# Minibinder design against a Hyphomonadaceae DUF4440 protein

The binder covers a largely nonpolar surface on a DUF4440 domain-containing protein from Hyphomonadaceae, formed by one helix, neighbouring strands and the loops around them. All structures and binding outcomes here are computed, and none comes from an assay.

Target sequence: MKTYKTGLAGGLAALTLAGCVAIDATDVQLHAAPTMSAAEAAALVQARNDDFEALFAAKDAAGLASQMYTKDGRIVPPDAPDQVGHEAIAAYWTGAMTVLGSVDLKTVEAVPAGETHISERTHVTLYAEDGTAIGGGKAVILWTLEDGVWKMQWDSWNDGPVE

Starting binder, 70 residues: MSEATKEVLQGIRETRDKALNDPSFTAEDLKGAMDALMEKYKEQKDQNILTGAYGFLKILLRYVQRQRAQ

This is the structural model for those sequences.
Amino acid sequence: MKTYKTGLAGGLAALTLAGCVAIDATDVQLHAAPTMSAAEAAALVQARNDDFEALFAAKDAAGLASQMYTKDGRIVPPDAPDQVGHEAIAAYWTGAMTVLGSVDLKTVEAVPAGETHISERTHVTLYAEDGTAIGGGKAVILWTLEDGVWKMQWDSWNDGPVE
Amino acid sequence: MSEATKEVLQGIRETRDKALNDPSFTAEDLKGAMDALMEKYKEQKDQNILTGAYGFLKILLRYVQRQRAQ
Repeated sequence: MKTYKTGLAGGLAALTLAGCVAIDATDVQLHAAPTMSAAEAAALVQARNDDFEALFAAKDAAGLASQMYTKDGRIVPPDAPDQVGHEAIAAYWTGAMTVLGSVDLKTVEAVPAGETHISERTHVTLYAEDGTAIGGGKAVILWTLEDGVWKMQWDSWNDGPVE
Repeated sequence: MSEATKEVLQGIRETRDKALNDPSFTAEDLKGAMDALMEKYKEQKDQNILTGAYGFLKILLRYVQRQRAQ
């Protein structure tokens, strides 16, 4: 904690100039040292996408909301209002399940952001009950740790083409 | 959910099944059915369920339109 001179740094001796401002060396290291690779992040969120697919196929809309989304989770859908919180999210997927039989969620890219967040690019395929691929889309998902479980905080998607 | 919502969801399932399985059911027929279902329900309190259902019916409509365009 002796390498900083600010306005302030992580020195343990009294600091000059700003007097009451210090940079904790531990805090600096947290900002500079990521805890997982992109490949590790992609594997984590891909496994959670598999959980989503299974809950969807079981028609478990309540389980989708509670197990896949944070308490303050938000769906940002195309051409519709956002769905916020588990009650709204469960209702949204209940409605979706009247049209869809299953979904396929492929992790294209994942970028860890600190220790508690992962940004994901996802490709989506939408299937009717008879297995017809009726559409697709793409998503940008913000994953976060909630009580030790990776869950979606923001689920933004559109049904435009991926290419 | 309300009985009105259940009736709309059943109408959505029937419309979906026609769109997928009835070659005489056109994209215009699907659009008309979707508009009638949405109008019937726009004032109901179960709007989040209908937002989900209608959103994916729009995707089905685009699928049917693509099949006709080819």

The binder's first helix meets target T98 and V99. Its third helix runs along the target helix from A88 to V99 and reaches strand residues L126, I134 and W157. Each candidate applies swaps to the binder and is compared with the baseline, the best design so far.

## 1. E7K and R16K

Both sites are in the first helix. E7 has no steady target contact, while R16 hydrogen-bonds to the backbone of target T98 and touches V99. Predicted affinity shows no real departure from the baseline, which stays. K16 keeps the V99 contact without the hydrogen bond, suggesting that bond is dispensable.

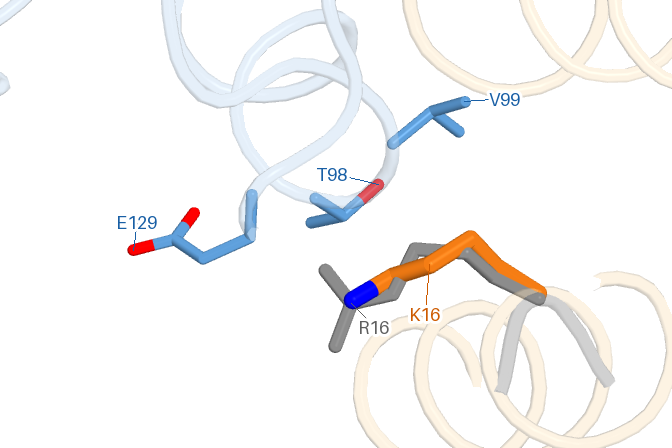
R16K near target T98, V99 and E129, with the old side chain gray, the new one orange and target residues blue. Dashes in these pictures mark polar contacts in a single prediction; the text counts only contacts that most of the models share.

## 2. L9E and T15V

In the first helix, L9 rests against target T98 and T15 makes no steady contact. This candidate is predicted to be the stronger binder, and both swaps carry forward. E9 meets target T94, as does binder I49. Binder I12 now covers T98, and N48 hydrogen-bonds to target Q83. V15 still has no steady contact. The helices may sit better, but neither swap can be credited alone.

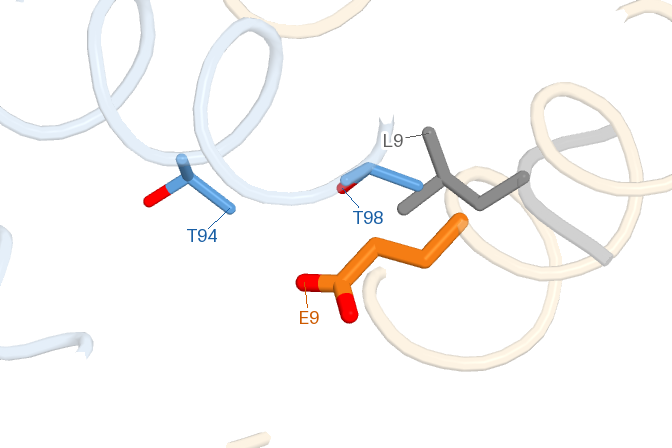
L9E with target T94 and T98.

## 3. A53V

A53, in the third helix, lies against target G95. With valine here, the binder is expected to underperform the baseline, so alanine stays. V53 still meets G95, but binder E9 shifts from T94 to T98, R13 leaves T98, and N48 loses its hydrogen bond. Glycine lets helices approach closely, and a branched side chain opposite it probably disturbs that fit.

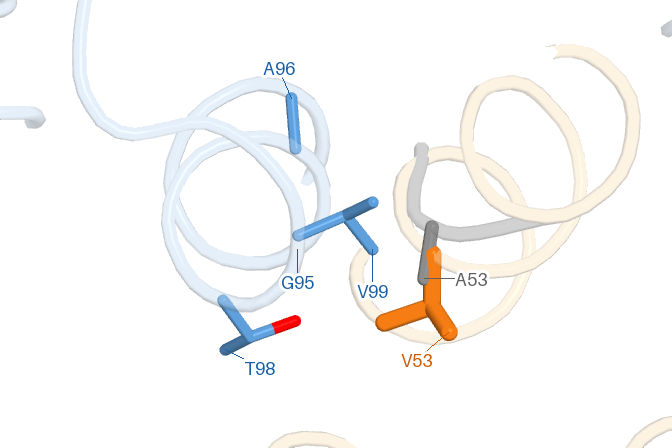
A53V with target G95, A96, T98 and V99.

## 4. G52V

G52, in the third helix, only grazes target Y92, G95 and A96. Modelled affinity is about level with the baseline, which stays. V52 presses on Y92 and G95, and binder T51 reaches target A80, but A53 loses G95 and N48 loses its packing on Q83. Gains and losses may cancel.

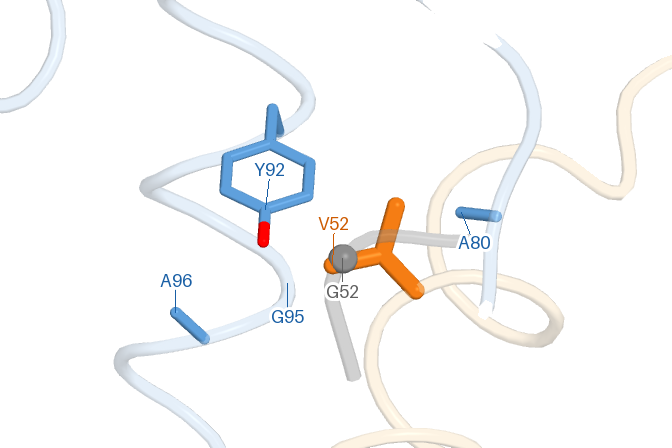
G52V with target A80, Y92, G95 and A96.

## 5. A53E and F56M

A53 faces target G95, while F56 sits among target Y92, W93, A96, V99, L100, L126 and W157. The pair probably makes a weaker binder and is dropped. E53 still meets G95, but M56 loses Y92, W93 and L126. New salt bridges from binder R13 and R16 to target E129 apparently fail to compensate. Crowding at 53 or the missing ring at 56 could be responsible.

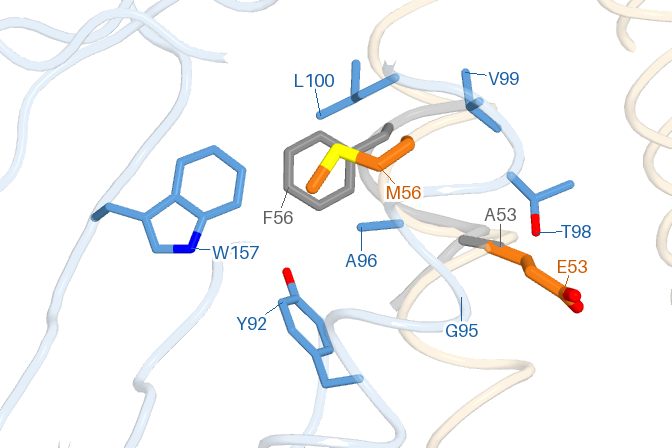
F56M and A53E with target Y92, G95, A96, T98, V99, L100 and W157.

## 6. R13S

R13, in the first helix, lies against target T98. With serine, the binder is predicted to fall behind the baseline, so arginine stays. S13 hardly reaches T98, binder E9 leaves T94 for T98, and N48 loses Q83. A longer side chain may help position this helix.

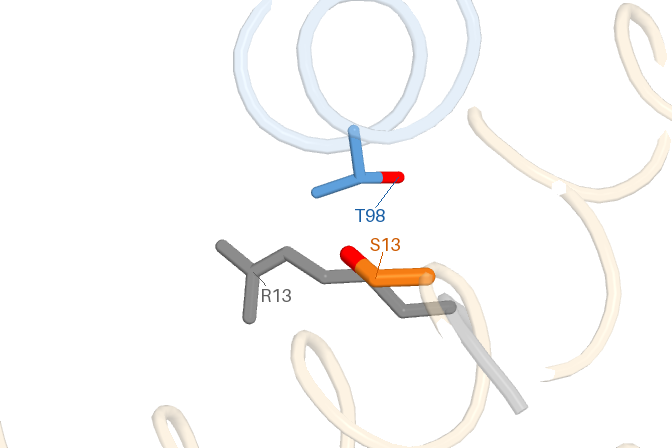
R13S with target T98.

## 7. E9A and K58D

E9 touches target T94, and K58, in the third helix, forms a salt bridge with target D79. Computed affinity is essentially unchanged, and neither swap is kept. A9 only brushes T98, while D58 puts a negative charge near target D159. Both changes look unfavorable, so the contacts do not explain the tie.

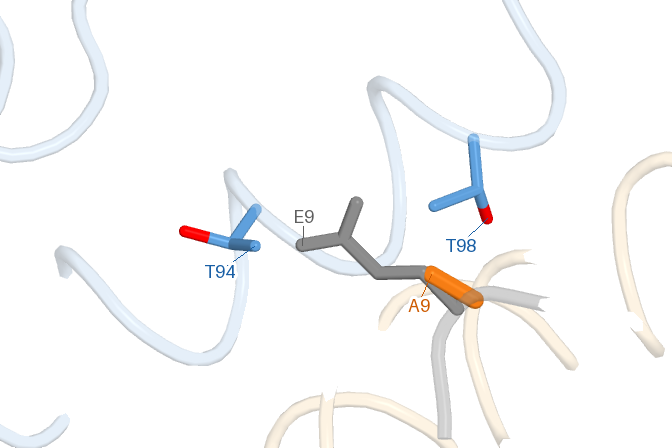
E9A with target T94 and T98.

## 8. A19I

A19, in the first helix, has no steady target contact. The isoleucine variant is predicted to bind more strongly and becomes the baseline. I19 has no steady contact either, and binder N48 loses its hydrogen bond to target Q83. The interface contacts do not explain the gain, though the larger hydrophobic side chain might brace the binder's own fold.

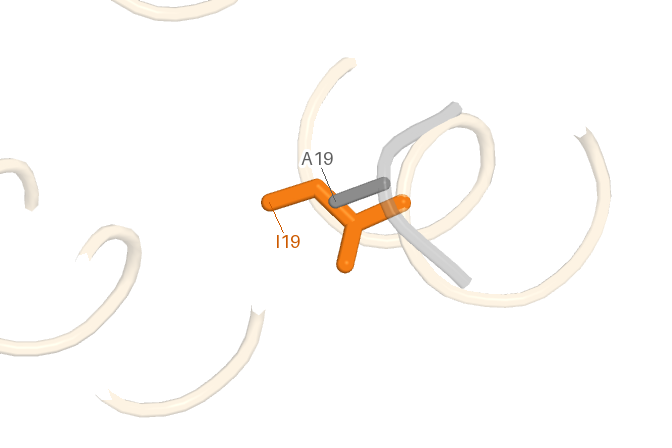
A19I, with no target residue close enough to draw.

## 9. E7Q and V8A

Neither of these first-helix residues touches the target steadily. With both swaps, the binder is expected to track the baseline closely, and neither is kept. Q7 and A8 also stay off the interface, which probably explains why removing a charge and some bulk matters little.

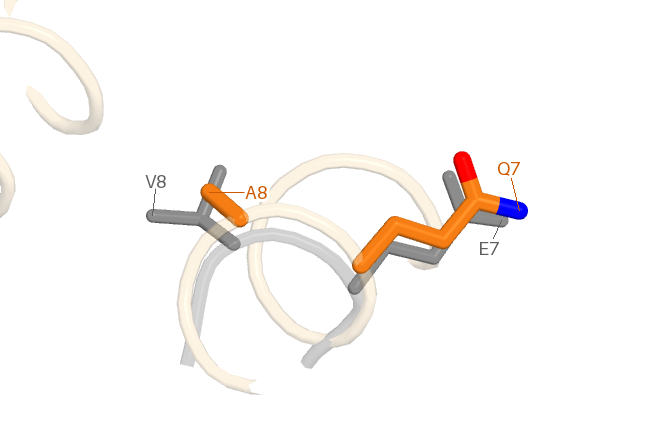
E7Q and V8A, with no target residue close enough to draw.

## 10. G52A

G52 skims target Y92, G95 and A96. Predicted affinity declines from the baseline, so glycine stays. A52 meets Y92, and binder R62 gains a salt bridge to target D79, but F56 and I59 lose target L126, and I59 also loses I134. Poorer strand packing may be the cost. Size alone cannot be the reason, since the larger valine was tolerated on an earlier baseline.

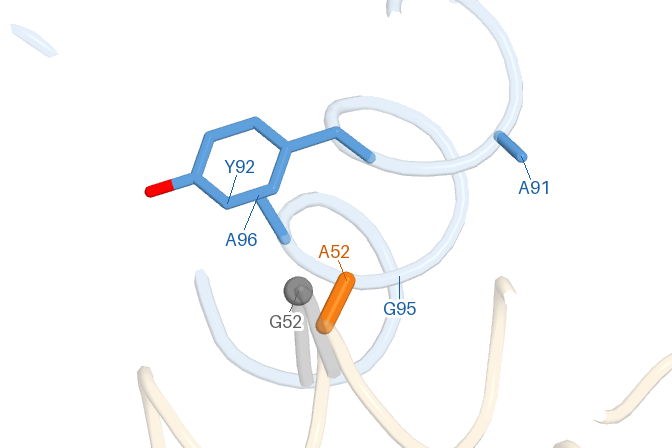
G52A with target A91, Y92, G95 and A96.

## 11. R16Y

R16 hydrogen-bonds to the backbone of target T98. The tyrosine variant is probably an equally good binder, and the baseline stays. Y16 rests on target V99 instead, and binder E9 contacts T98 as I12 leaves it. As with lysine, nonpolar contact seems an adequate substitute for the hydrogen bond.

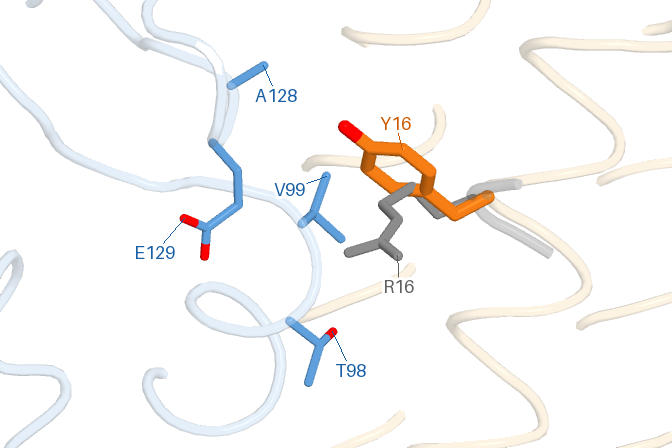
R16Y with target T98, V99, A128 and E129.

## 12. L57Q

L57, in the third helix, touches target V99. With glutamine, the binder is predicted to keep pace with the baseline, which stays. Q57 retains V99, although binder F56 and I59 lose target W157. Glutamine's methylene groups may supply enough nonpolar surface here.

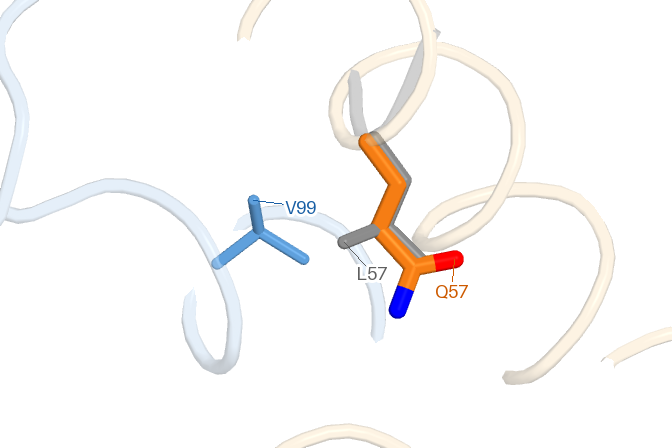
L57Q with target V99.

## 13. G52N

G52 makes only glancing contact with target Y92, G95 and A96. Modelled affinity drops below the baseline, and the swap is discarded. N52 hydrogen-bonds to the backbone of target A91 and touches Y92, but binder I49 loses A91, A53 loses G95, and R16 moves its backbone hydrogen bond from T98 to V99. The new bond apparently does not repay the disturbed packing.

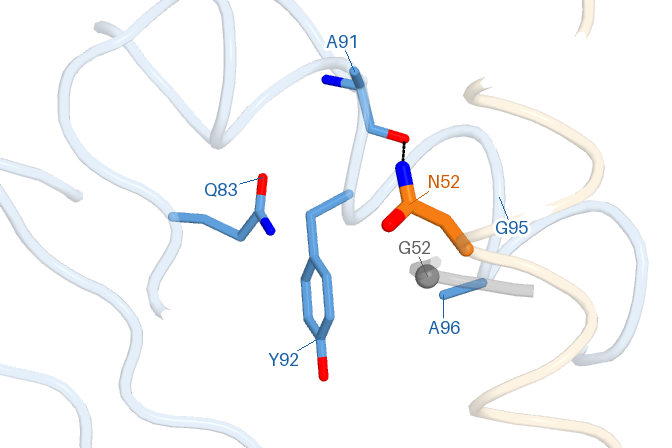
G52N with target Q83, A91, Y92, G95 and A96.

## 14. L60R

L60, in the third helix, lies against target I134. The arginine variant is predicted to bind about as well as the baseline, which stays. R60 keeps I134, plausibly through its aliphatic stem, while binder I59 loses that contact and R16 loses its bond to T98.

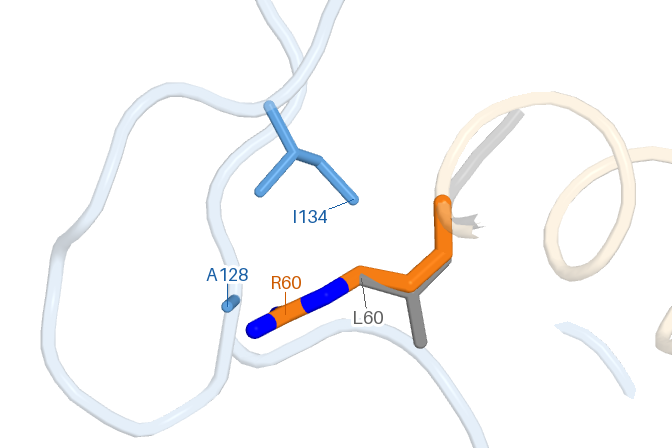
L60R with target A128 and I134.

## 15. R13E and F56Q

In this baseline R13 only grazes target T98, while F56 fills the hydrophobic patch around target Y92, W93 and W157. With both swaps, the binder is expected to match the baseline, and neither is kept. E13 packs against T98, and Q56 retains only A96, V99 and L100. The contacts do not explain why losing the ring is tolerated, and compensation by E13 remains untested.

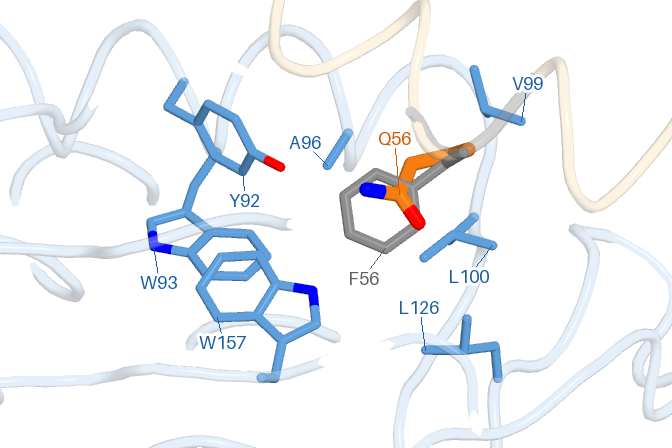
F56Q with target Y92, W93, A96, V99, L100, L126 and W157.

## 16. A53G

A53 sits against target G95. Predicted affinity stays near the baseline, so alanine remains. G53 only brushes G95, A96 and V99. Set beside the valine result, this suggests that avoiding bulk matters more than the methyl group's contact.

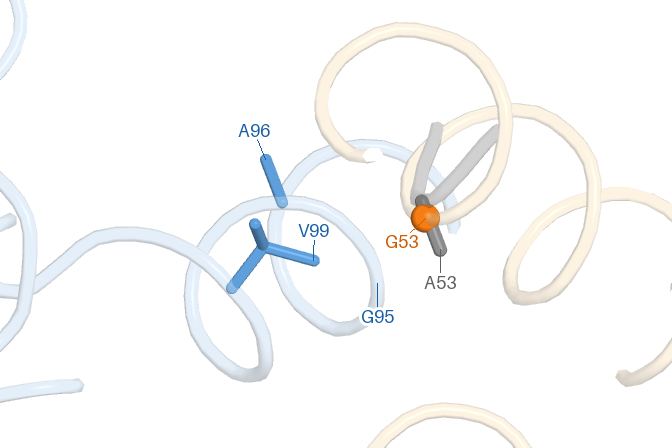
A53G with target G95, A96 and V99.

## Final design

The best design is candidate 8, carrying L9E, T15V and A19I. It is predicted to bind far better than the start, with a confidently modelled interface.

Final sequence: MSEATKEVEQGIREVRDKILNDPSFTAEDLKGAMDALMEKYKEQKDQNILTGAYGFLKILLRYVQRQRAQ

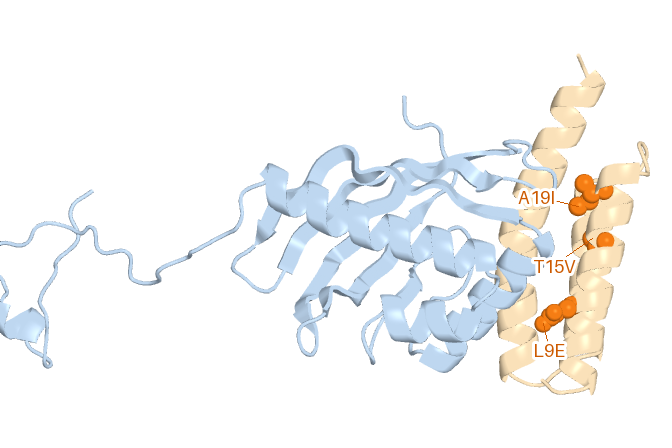
The final complex, with the target pale blue, the binder pale orange and side chains that differ from the start as orange spheres.

## What this target wants

The predictions favor a mostly nonpolar third helix fitted closely to the target. Binder I49 covers target A91 and T94, T51 meets Y92, and F56 spans the hydrophobic patch. I59, L60 and Y63 gather around target I134, while R62 offers a positive charge to target D159. Phenylalanine gives the broadest contact of the residues tried at 56, though it is not shown to be essential. Positions 57 and 60 accept long polar side chains that preserve their packing.

On the first helix, E9, I12 and R16 meet target T94 and T98. The models tolerate lysine or tyrosine at 16 and favor a longer side chain than serine at 13. They also favor isoleucine at 19 and the E9/V15 pair, although 15 and 19 lie off the interface.

Opposite target G95, the predictions favor glycine at 52, with valine tolerated, and alanine or glycine at 53. They argue against alanine or asparagine at 52, bulk at 53, and adding salt bridges or hydrogen bonds at the expense of existing packing.